Researcher: The target is an ASCH domain-containing protein from Bacteroidota.

Target sequence: MTQITEYWTQFVNTVKDDSLSNLELSGSFHFGGIEDATSIAALVVDGVKTATGSLLWVFEAENNSVPSVGEYNIITDSENKPVCVIQTISLSVVPFDEVDAQFAFDCGEGDRTLESWREMYWEYIESECQRIEKTPDMKTPLVCEYFKVVYKKPLDKK

Starting nanobody, numbered sequentially along the chain: EVQLVESGGGVVQPGGSLRLSCAASGFIFSEYGMSWVRQAPGKGPEWVSSINSNGSFIMYADSVKGRFTISRDNSKNTLYLQMNSLRPEDTALYYCAKDSKLGRNIGRSSQGTLVTVSS

Folding the sequences together gives this model.
Amino acid sequence: MTQITEYWTQFVNTVKDDSLSNLELSGSFHFGGIEDATSIAALVVDGVKTATGSLLWVFEAENNSVPSVGEYNIITDSENKPVCVIQTISLSVVPFDEVDAQFAFDCGEGDRTLESWREMYWEYIESECQRIEKTPDMKTPLVCEYFKVVYKKPLDKK
Amino acid sequence: EVQLVESGGGVVQPGGSLRLSCAASGFIFSEYGMSWVRQAPGKGPEWVSSINSNGSFIMYADSVKGRFTISRDNSKNTLYLQMNSLRPEDTALYYCAKDSKLGRNIGRSSQGTLVTVSS
């Protein structure tokens, strides 16, 4: 039994409503690079980060499905320990140059400005596009996702 | 084209050692953090260790602390995992993964290298 599976079970045990009896965990992941994962997870727990963007073409290149509205995921820290459960509440595909200041602010990273967000995301897009052999431009499609924290109690001791 | 090619796996007795390598090409290796992940037969992926781009930040799963050492050589575009004091529960397919700089870590399985620890 992994800590991820234990944490999921811990969360599900707090949900006694029959309407939620068939909850399924979609996966677990950390945000950002490994050295930043603990600090970004804290932004999620604190409600500062409620959104994230990802390059649509990476999902296609890796043969992965884009997230589904309503799916549950566990956010992990730099030691891959579970920090919280999030639920995806909306998802849209938005050209890079059409992402607005509210989304940048809701991503919660850096100084939360659109200018800073565009700088960070353009570097990310260029790097990933070089890796997957695509040529980006200002209309490059991003999967823009909003989510909410549904559980953040620490993992219980055995 | 980005490629991650693992090597160094094999069959060893408990208490033995192996050194895994991950040769990287098709991206600027020195700009990215890297991870080792393993998958035992019939189980889901298990994170083992991560190292940031310049090696100043290193983390290990509790199950391998003190036995495994992650390292990288940016001049050779190569990631390493030194595995000492191997146990049967370390038996798994080991693969490396490039860490994302932003957003979700969206990964693709590589071929990996098989480590079998048996008496």

All structures and changes in binding here are computational predictions, not measurements.

How does the nanobody fare with I58->T?

Modeller: It ranks worse, so the starting design remains the parent sequence. Binder I58 has no stable contact with the target, though its neighbours F57 and M59 do. The threonine mutant cannot be placed reliably on the target, and the contacts do not explain why.

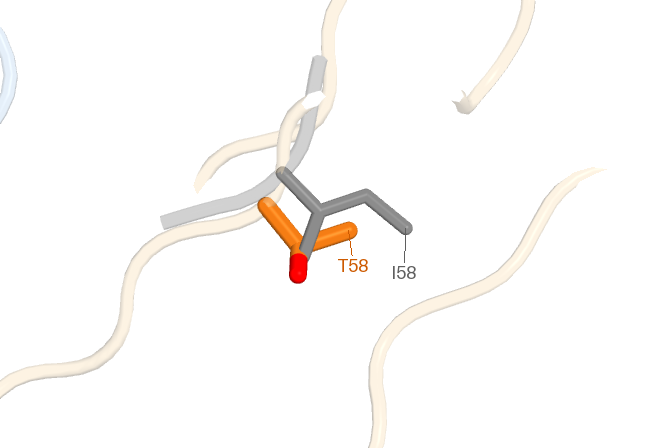
Binder substitution I58->T, with the old side chain gray and the new one orange; target residues, blue in close-ups, are too distant to be drawn here. The close-ups each come from a single predicted structure, whose polar contacts are dashed; the text counts only contacts that most of the models share.

Researcher: What about F27->E/I28->S, in the first binding loop?

Modeller: This mutant ranks better and becomes the parent sequence. Neither original residue engages the target steadily, whereas E27 lies against target Q130 and hydrogen-bonds to it, and binder S28 grazes target S127, Q130 and R131. Hydrogen bonds from binder Y32 to target S127 and binder N52 to target E35 are lost. Polar side chains may suit this polar stretch of helix, but neither substitution can be credited alone.

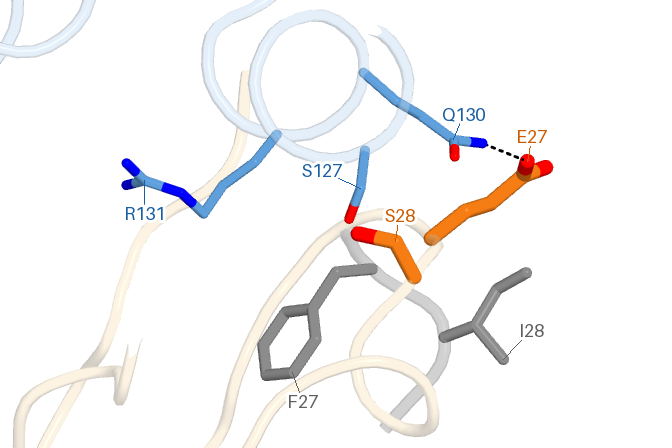
Substitutions F27->E/I28->S with target S127, Q130 and R131.

Researcher: What does S100->R do in the third loop?

Modeller: It ranks worse, and serine stays. Both residues make a backbone hydrogen bond with target G33. Arginine trades serine's hydrogen bond to target E128 for salt bridges with E62 and E128, but it also approaches the target's positive R131, and binder E27 loses its bond to target Q130. Those costs may outweigh the new salt bridges.

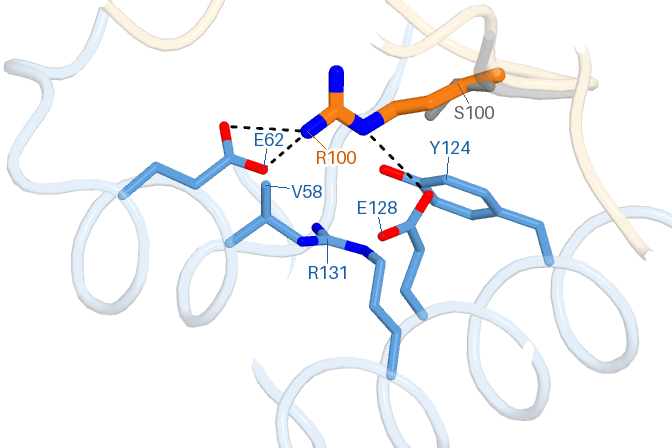
Substitution S100->R with target V58, E62, Y124, E128 and R131.

Researcher: And F57->N/R104->S together?

Modeller: The pair ranks far worse and is dropped. In the parent sequence, F57 rests against target I34, E35 and S78, while R104 lies along target F29 and P67 and forms salt bridges with E71 and E145. The mutant has no dependable predicted placement. Smaller, neutral side chains would plausibly give up both packing and charge pairing, though their separate effects are unknown.

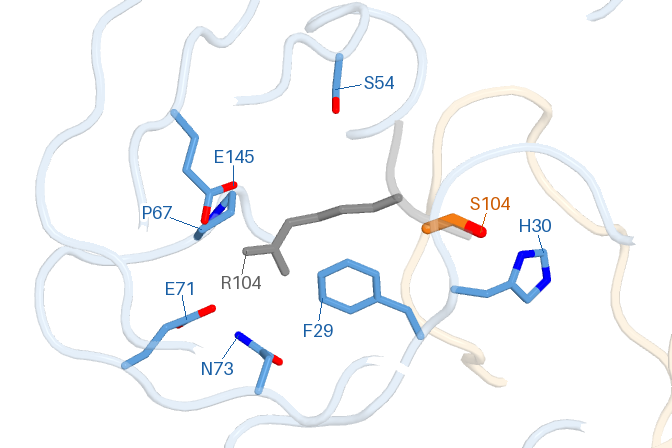
The R104->S substitution with target residues including F29, P67, E71 and E145.

Researcher: How does N52->M, in the second loop, compare?

Modeller: It ranks far worse, so asparagine is kept. Either side chain touches target E35. Elsewhere, binder D99 comes close to that same glutamate, and binder N105 alters its hydrogen bonding to the backbone of target H30. Repulsion between the acids might contribute, but these modest shifts do not explain so large a drop.

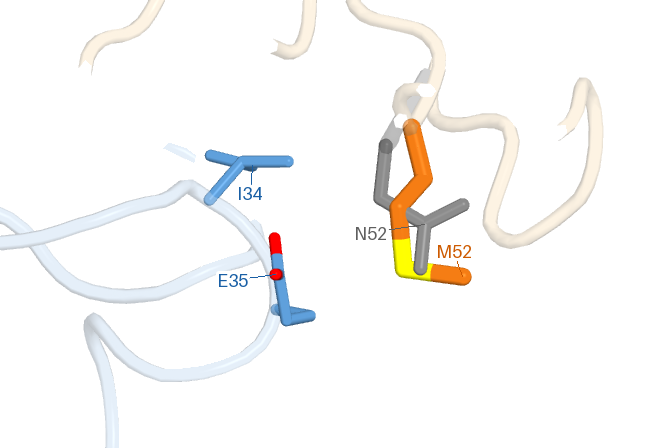
Substitution N52->M beside target I34 and E35.

Researcher: And an aromatic residue there, N52->Y?

Modeller: That also ranks far worse and is set aside. Tyrosine still meets target E35, and binder K101 even gains a salt bridge to target E123, so the contacts offer no clear cause. Both replacements are larger than asparagine, which suggests that the site prefers a compact polar residue.

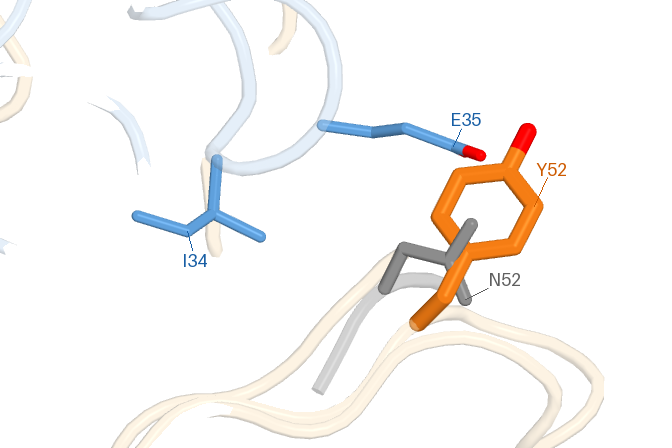
Substitution N52->Y beside target I34 and E35.

Researcher: What happens with D99->S/G107->M?

Modeller: The mutant ranks far worse, leaving the parent sequence unchanged. Binder D99 normally hydrogen-bonds to target H30 and the backbone of I34 while sitting against G33, and binder G107 only skims target E62 and N64. With both replaced, the model finds no convincing arrangement. Losing aspartate's bonds or adding bulk at the glycine could each be responsible.

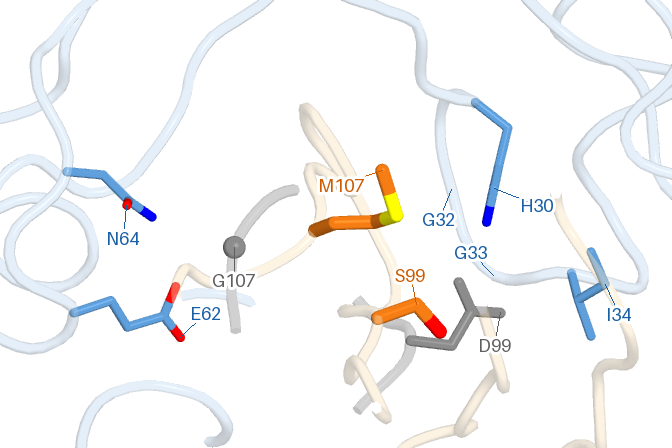
Substitutions D99->S/G107->M with target H30, G32, G33, I34, E62 and N64.

Researcher: Where does F57->N/G107->N land?

Modeller: It ranks far worse, and neither substitution is kept. It removes the ring that covers target I34, E35 and S78 and adds a side chain near target E62 and N64, and its placement is uncertain. Both mutants containing F57->N fare badly, which hints that the ring matters, but each carries a second substitution.

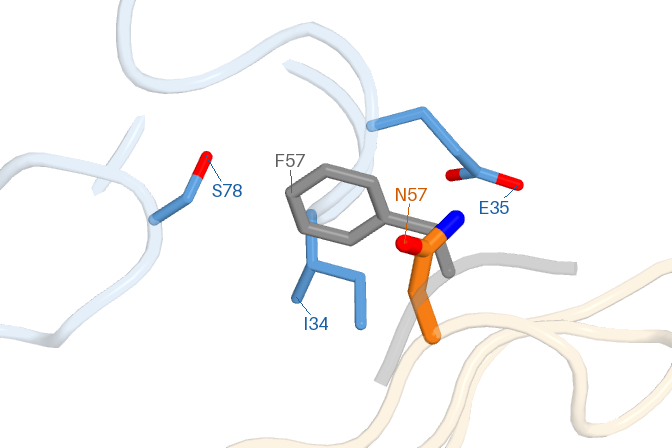
The F57->N substitution with target I34, E35 and S78.

Researcher: What about D99->L on its own?

Modeller: It ranks far worse, so D99 stays. Leucine is branched like aspartate, but its side chain cannot hydrogen-bond to target H30 or the I34 backbone. No trustworthy complex emerges, and the likely reading is that this target loop needs a polar partner here.

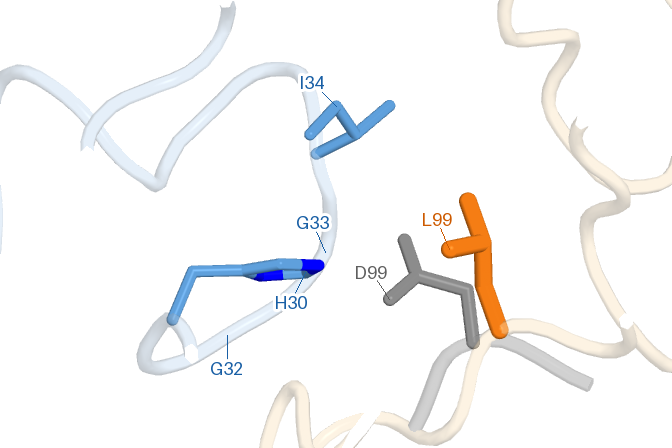
Substitution D99->L with target H30, G32, G33 and I34.

Researcher: How does L102->M do?

Modeller: It ranks better and joins the parent sequence. Methionine nestles against the same target residues as leucine, M120, Y121 and Y124, and binder R104 gains a backbone hydrogen bond to target S54. A flexible, unbranched side chain may fit this hydrophobic helix face more comfortably, and sulfur often interacts well with aromatic rings.

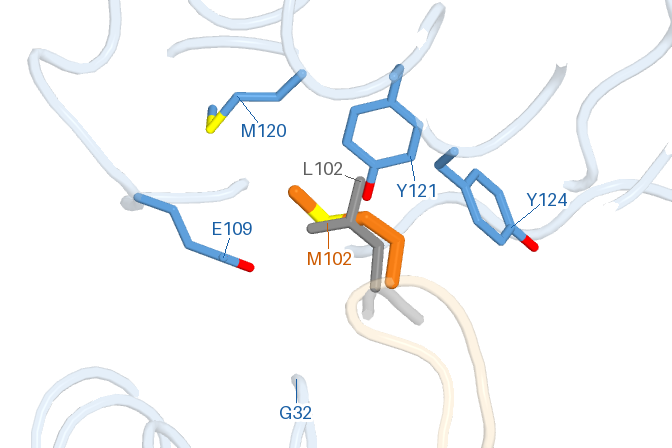
Substitution L102->M with target residues including M120, Y121 and Y124.

Researcher: Further along that loop, what comes of I106->D?

Modeller: This mutant ranks far better and is the new parent sequence. Isoleucine leans on target F59 and N64, whereas aspartate only brushes target S28 and F29. Binder G103 gains a backbone hydrogen bond with target G32, and binder D99 settles against target I34, though also near the like-charged E35. Binder M102 loses contact with target M120, and binder R104 loses its bond to target S54. Since aspartate itself touches so little, the benefit may come from how the whole loop sits.

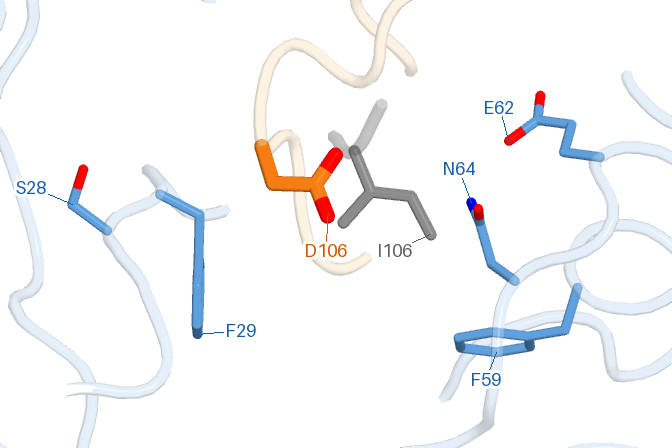
Substitution I106->D with target S28, F29, F59, E62 and N64.

Researcher: Back in the binder's first loop, what about S28->T?

Modeller: Threonine ranks worse and is not adopted. In the current parent sequence, binder S28 hydrogen-bonds to the backbone of target S127 and touches Q130. Threonine keeps the touch but loses the bond, perhaps because its extra methyl group redirects the hydroxyl. A new salt bridge from binder K101 to target E123 apparently does not compensate.

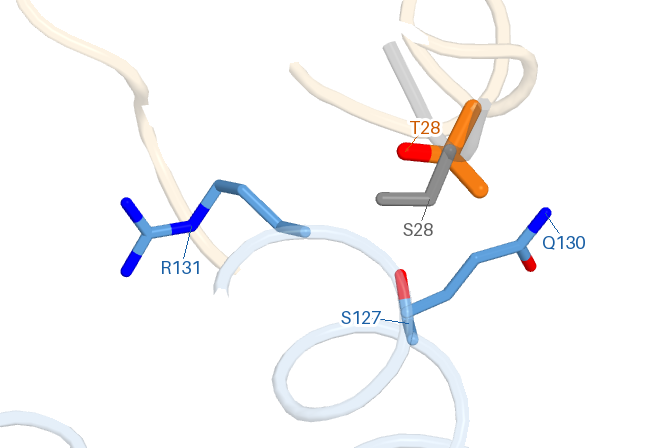
Binder substitution S28->T with target S127, Q130 and R131.

Researcher: What is the result for K101->N?

Modeller: It ranks far worse, so lysine remains. Lysine makes only glancing contact with target G32 and G33, and asparagine adds a backbone hydrogen bond with G32. However, binder D99 loses its snug contact with target G33 and I34 and moves away from E35. The new bond may come at the price of unseating this nearby residue.

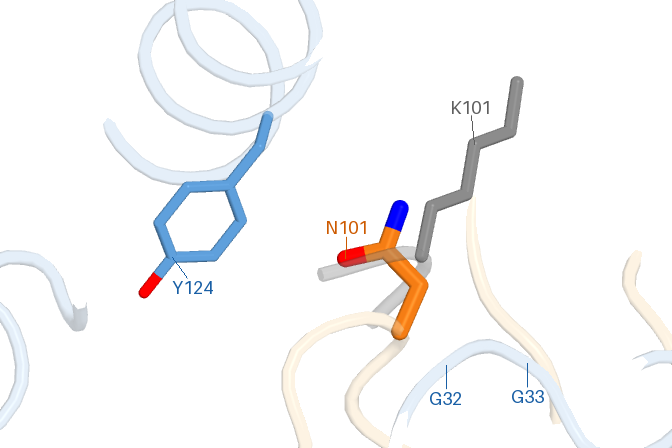
Substitution K101->N with target G32, G33 and Y124.

Researcher: And the charge reversal E31->R?

Modeller: That mutant ranks far worse and is discarded. Binder E31 sits against target S127 and hydrogen-bonds to it, while the arginine version cannot be positioned with confidence. A longer, positive side chain might lose that bond and be unwelcome near a target helix that carries R131.

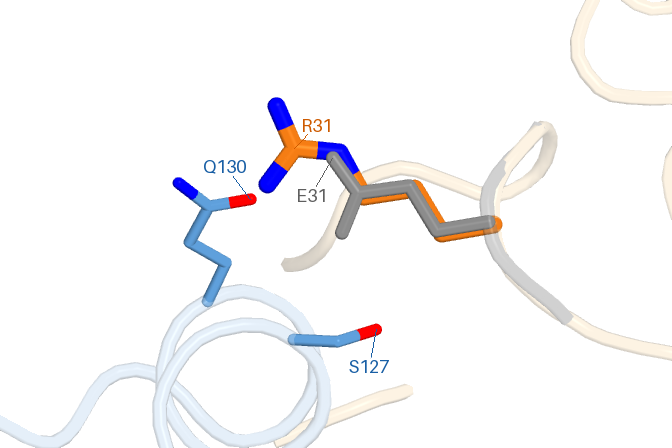
Substitution E31->R, with the mutant laid onto the earlier design's pose, beside target S127 and Q130.

Researcher: How does N105->H fare?

Modeller: Histidine ranks far worse, and the parent sequence stands. Binder N105 lies against target H30, pairs with it backbone to backbone, and hydrogen-bonds to the backbone of G32. Histidine holds no lasting contact, and binder D99 also slips off target G33 and I34. The bulkier ring probably disrupts the close fit between the two loops.

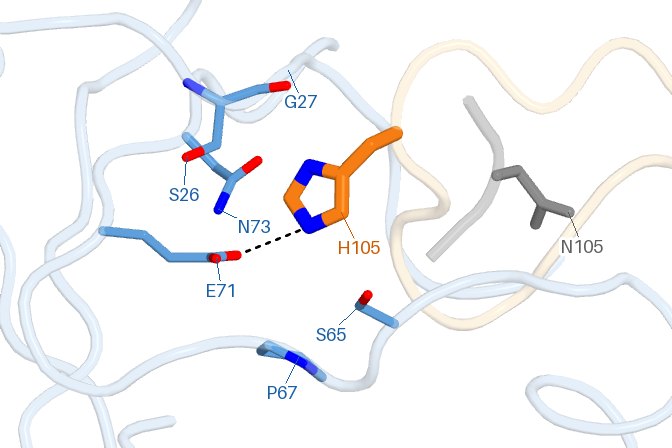
Substitution N105->H, with the old binder laid onto the new pose, among target S26, G27, S65, P67, E71 and N73.

Researcher: What does D99->Q give?

Modeller: It ranks far worse, so aspartate is retained. Glutamine keeps the contact and hydrogen bond with target I34 and removes the like-charge pairing with E35, but loses the H30 bond and the G33 contact. Binder S100 also loses its bond to target E128, although binder M102 regains target M120. Taken with the leucine result, this suggests that polarity is not enough, and that aspartate's short reach or charge matters.

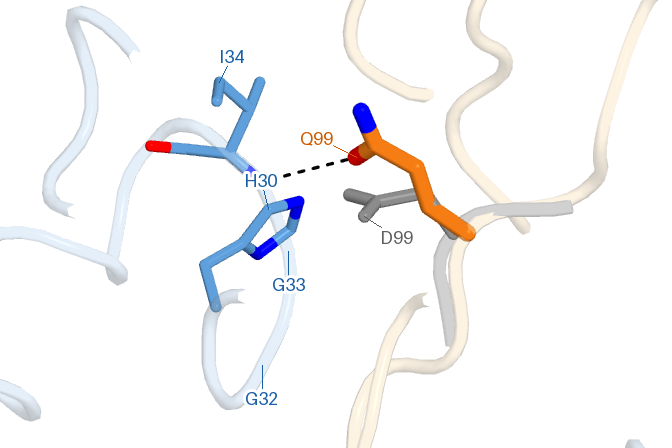
Substitution D99->Q with target H30, G32, G33 and I34.

Researcher: What about D106->E?

Modeller: It ranks about the same, and the parent sequence keeps aspartate. The longer glutamate reaches target F29 properly, where aspartate only grazes it and target S28. That added contact brings no evident gain, so the acidic or polar character they share may count for more than packing.

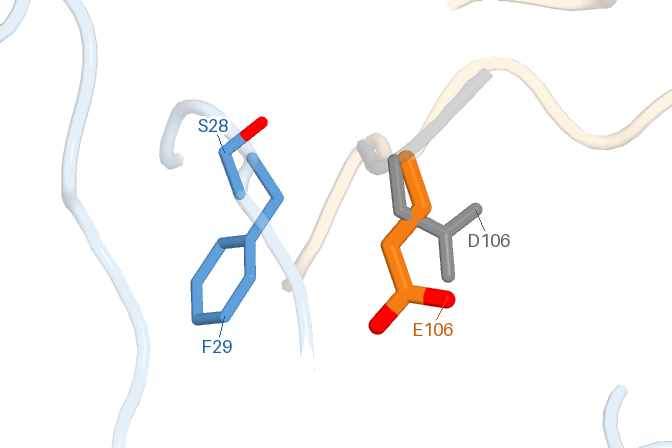
Substitution D106->E with target S28 and F29.

Researcher: And S28->L in the binder?

Modeller: Leucine ranks worse, so serine stays. Like threonine, it touches target Q130 but lacks the hydrogen bond to the backbone of target S127. Two different replacements share that loss, which supports a role for serine's small, well-placed hydroxyl.

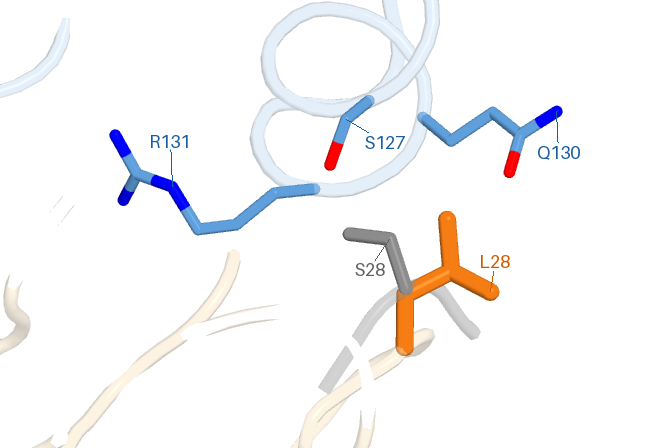
Binder substitution S28->L with target S127, Q130 and R131.

Researcher: Which design ranks best overall?

Modeller: The one carrying F27->E/I28->S/L102->M/I106->D. It ranks far better than the starting nanobody, and its interface is predicted with confidence.

Its sequence is: EVQLVESGGGVVQPGGSLRLSCAASGESFSEYGMSWVRQAPGKGPEWVSSINSNGSFIMYADSVKGRFTISRDNSKNTLYLQMNSLRPEDTALYYCAKDSKMGRNDGRSSQGTLVTVSS

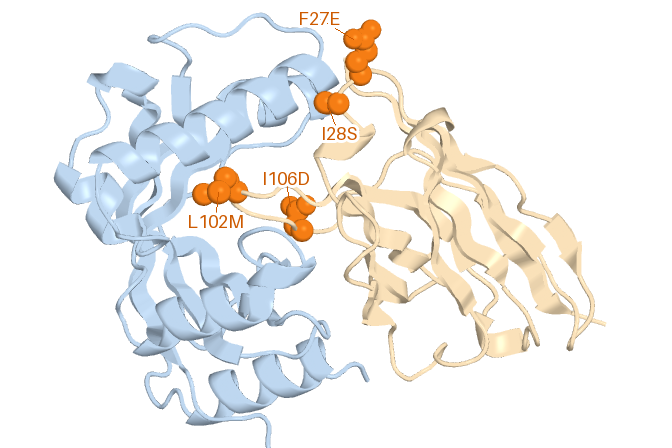
The whole final complex, with the target pale blue, the binder pale orange and side chains that differ from the start as orange spheres.

Researcher: So what does this target want from a binder?

Modeller: The predictions favor a third loop fitted closely against target H30 through I34. In the binder, that means aspartate at 99 and asparagine at 105, supported by backbone hydrogen bonds from S100 and G103, with lysine kept at 101. They favor methionine at 102 against target Y121 and Y124, and either acidic residue over isoleucine at 106. Binder R104 pairs with target E71 and E145, and binder F57 covers target I34, E35 and S78. Both look worth keeping, though neither is changed alone.

Along the target helix bearing S127, the predictions favor serine at binder position 28 and glutamate at 31, both hydrogen-bonded. Binder E27 arrives with that serine but has no steady contact in the final complex, so its own value is uncertain.

They disfavor larger side chains at binder positions 28, 52 and 105, arginine at 31 or 100, and replacing D99. An added salt bridge or hydrogen bond is no guarantee of stronger predicted binding, especially when existing contacts are lost along the way.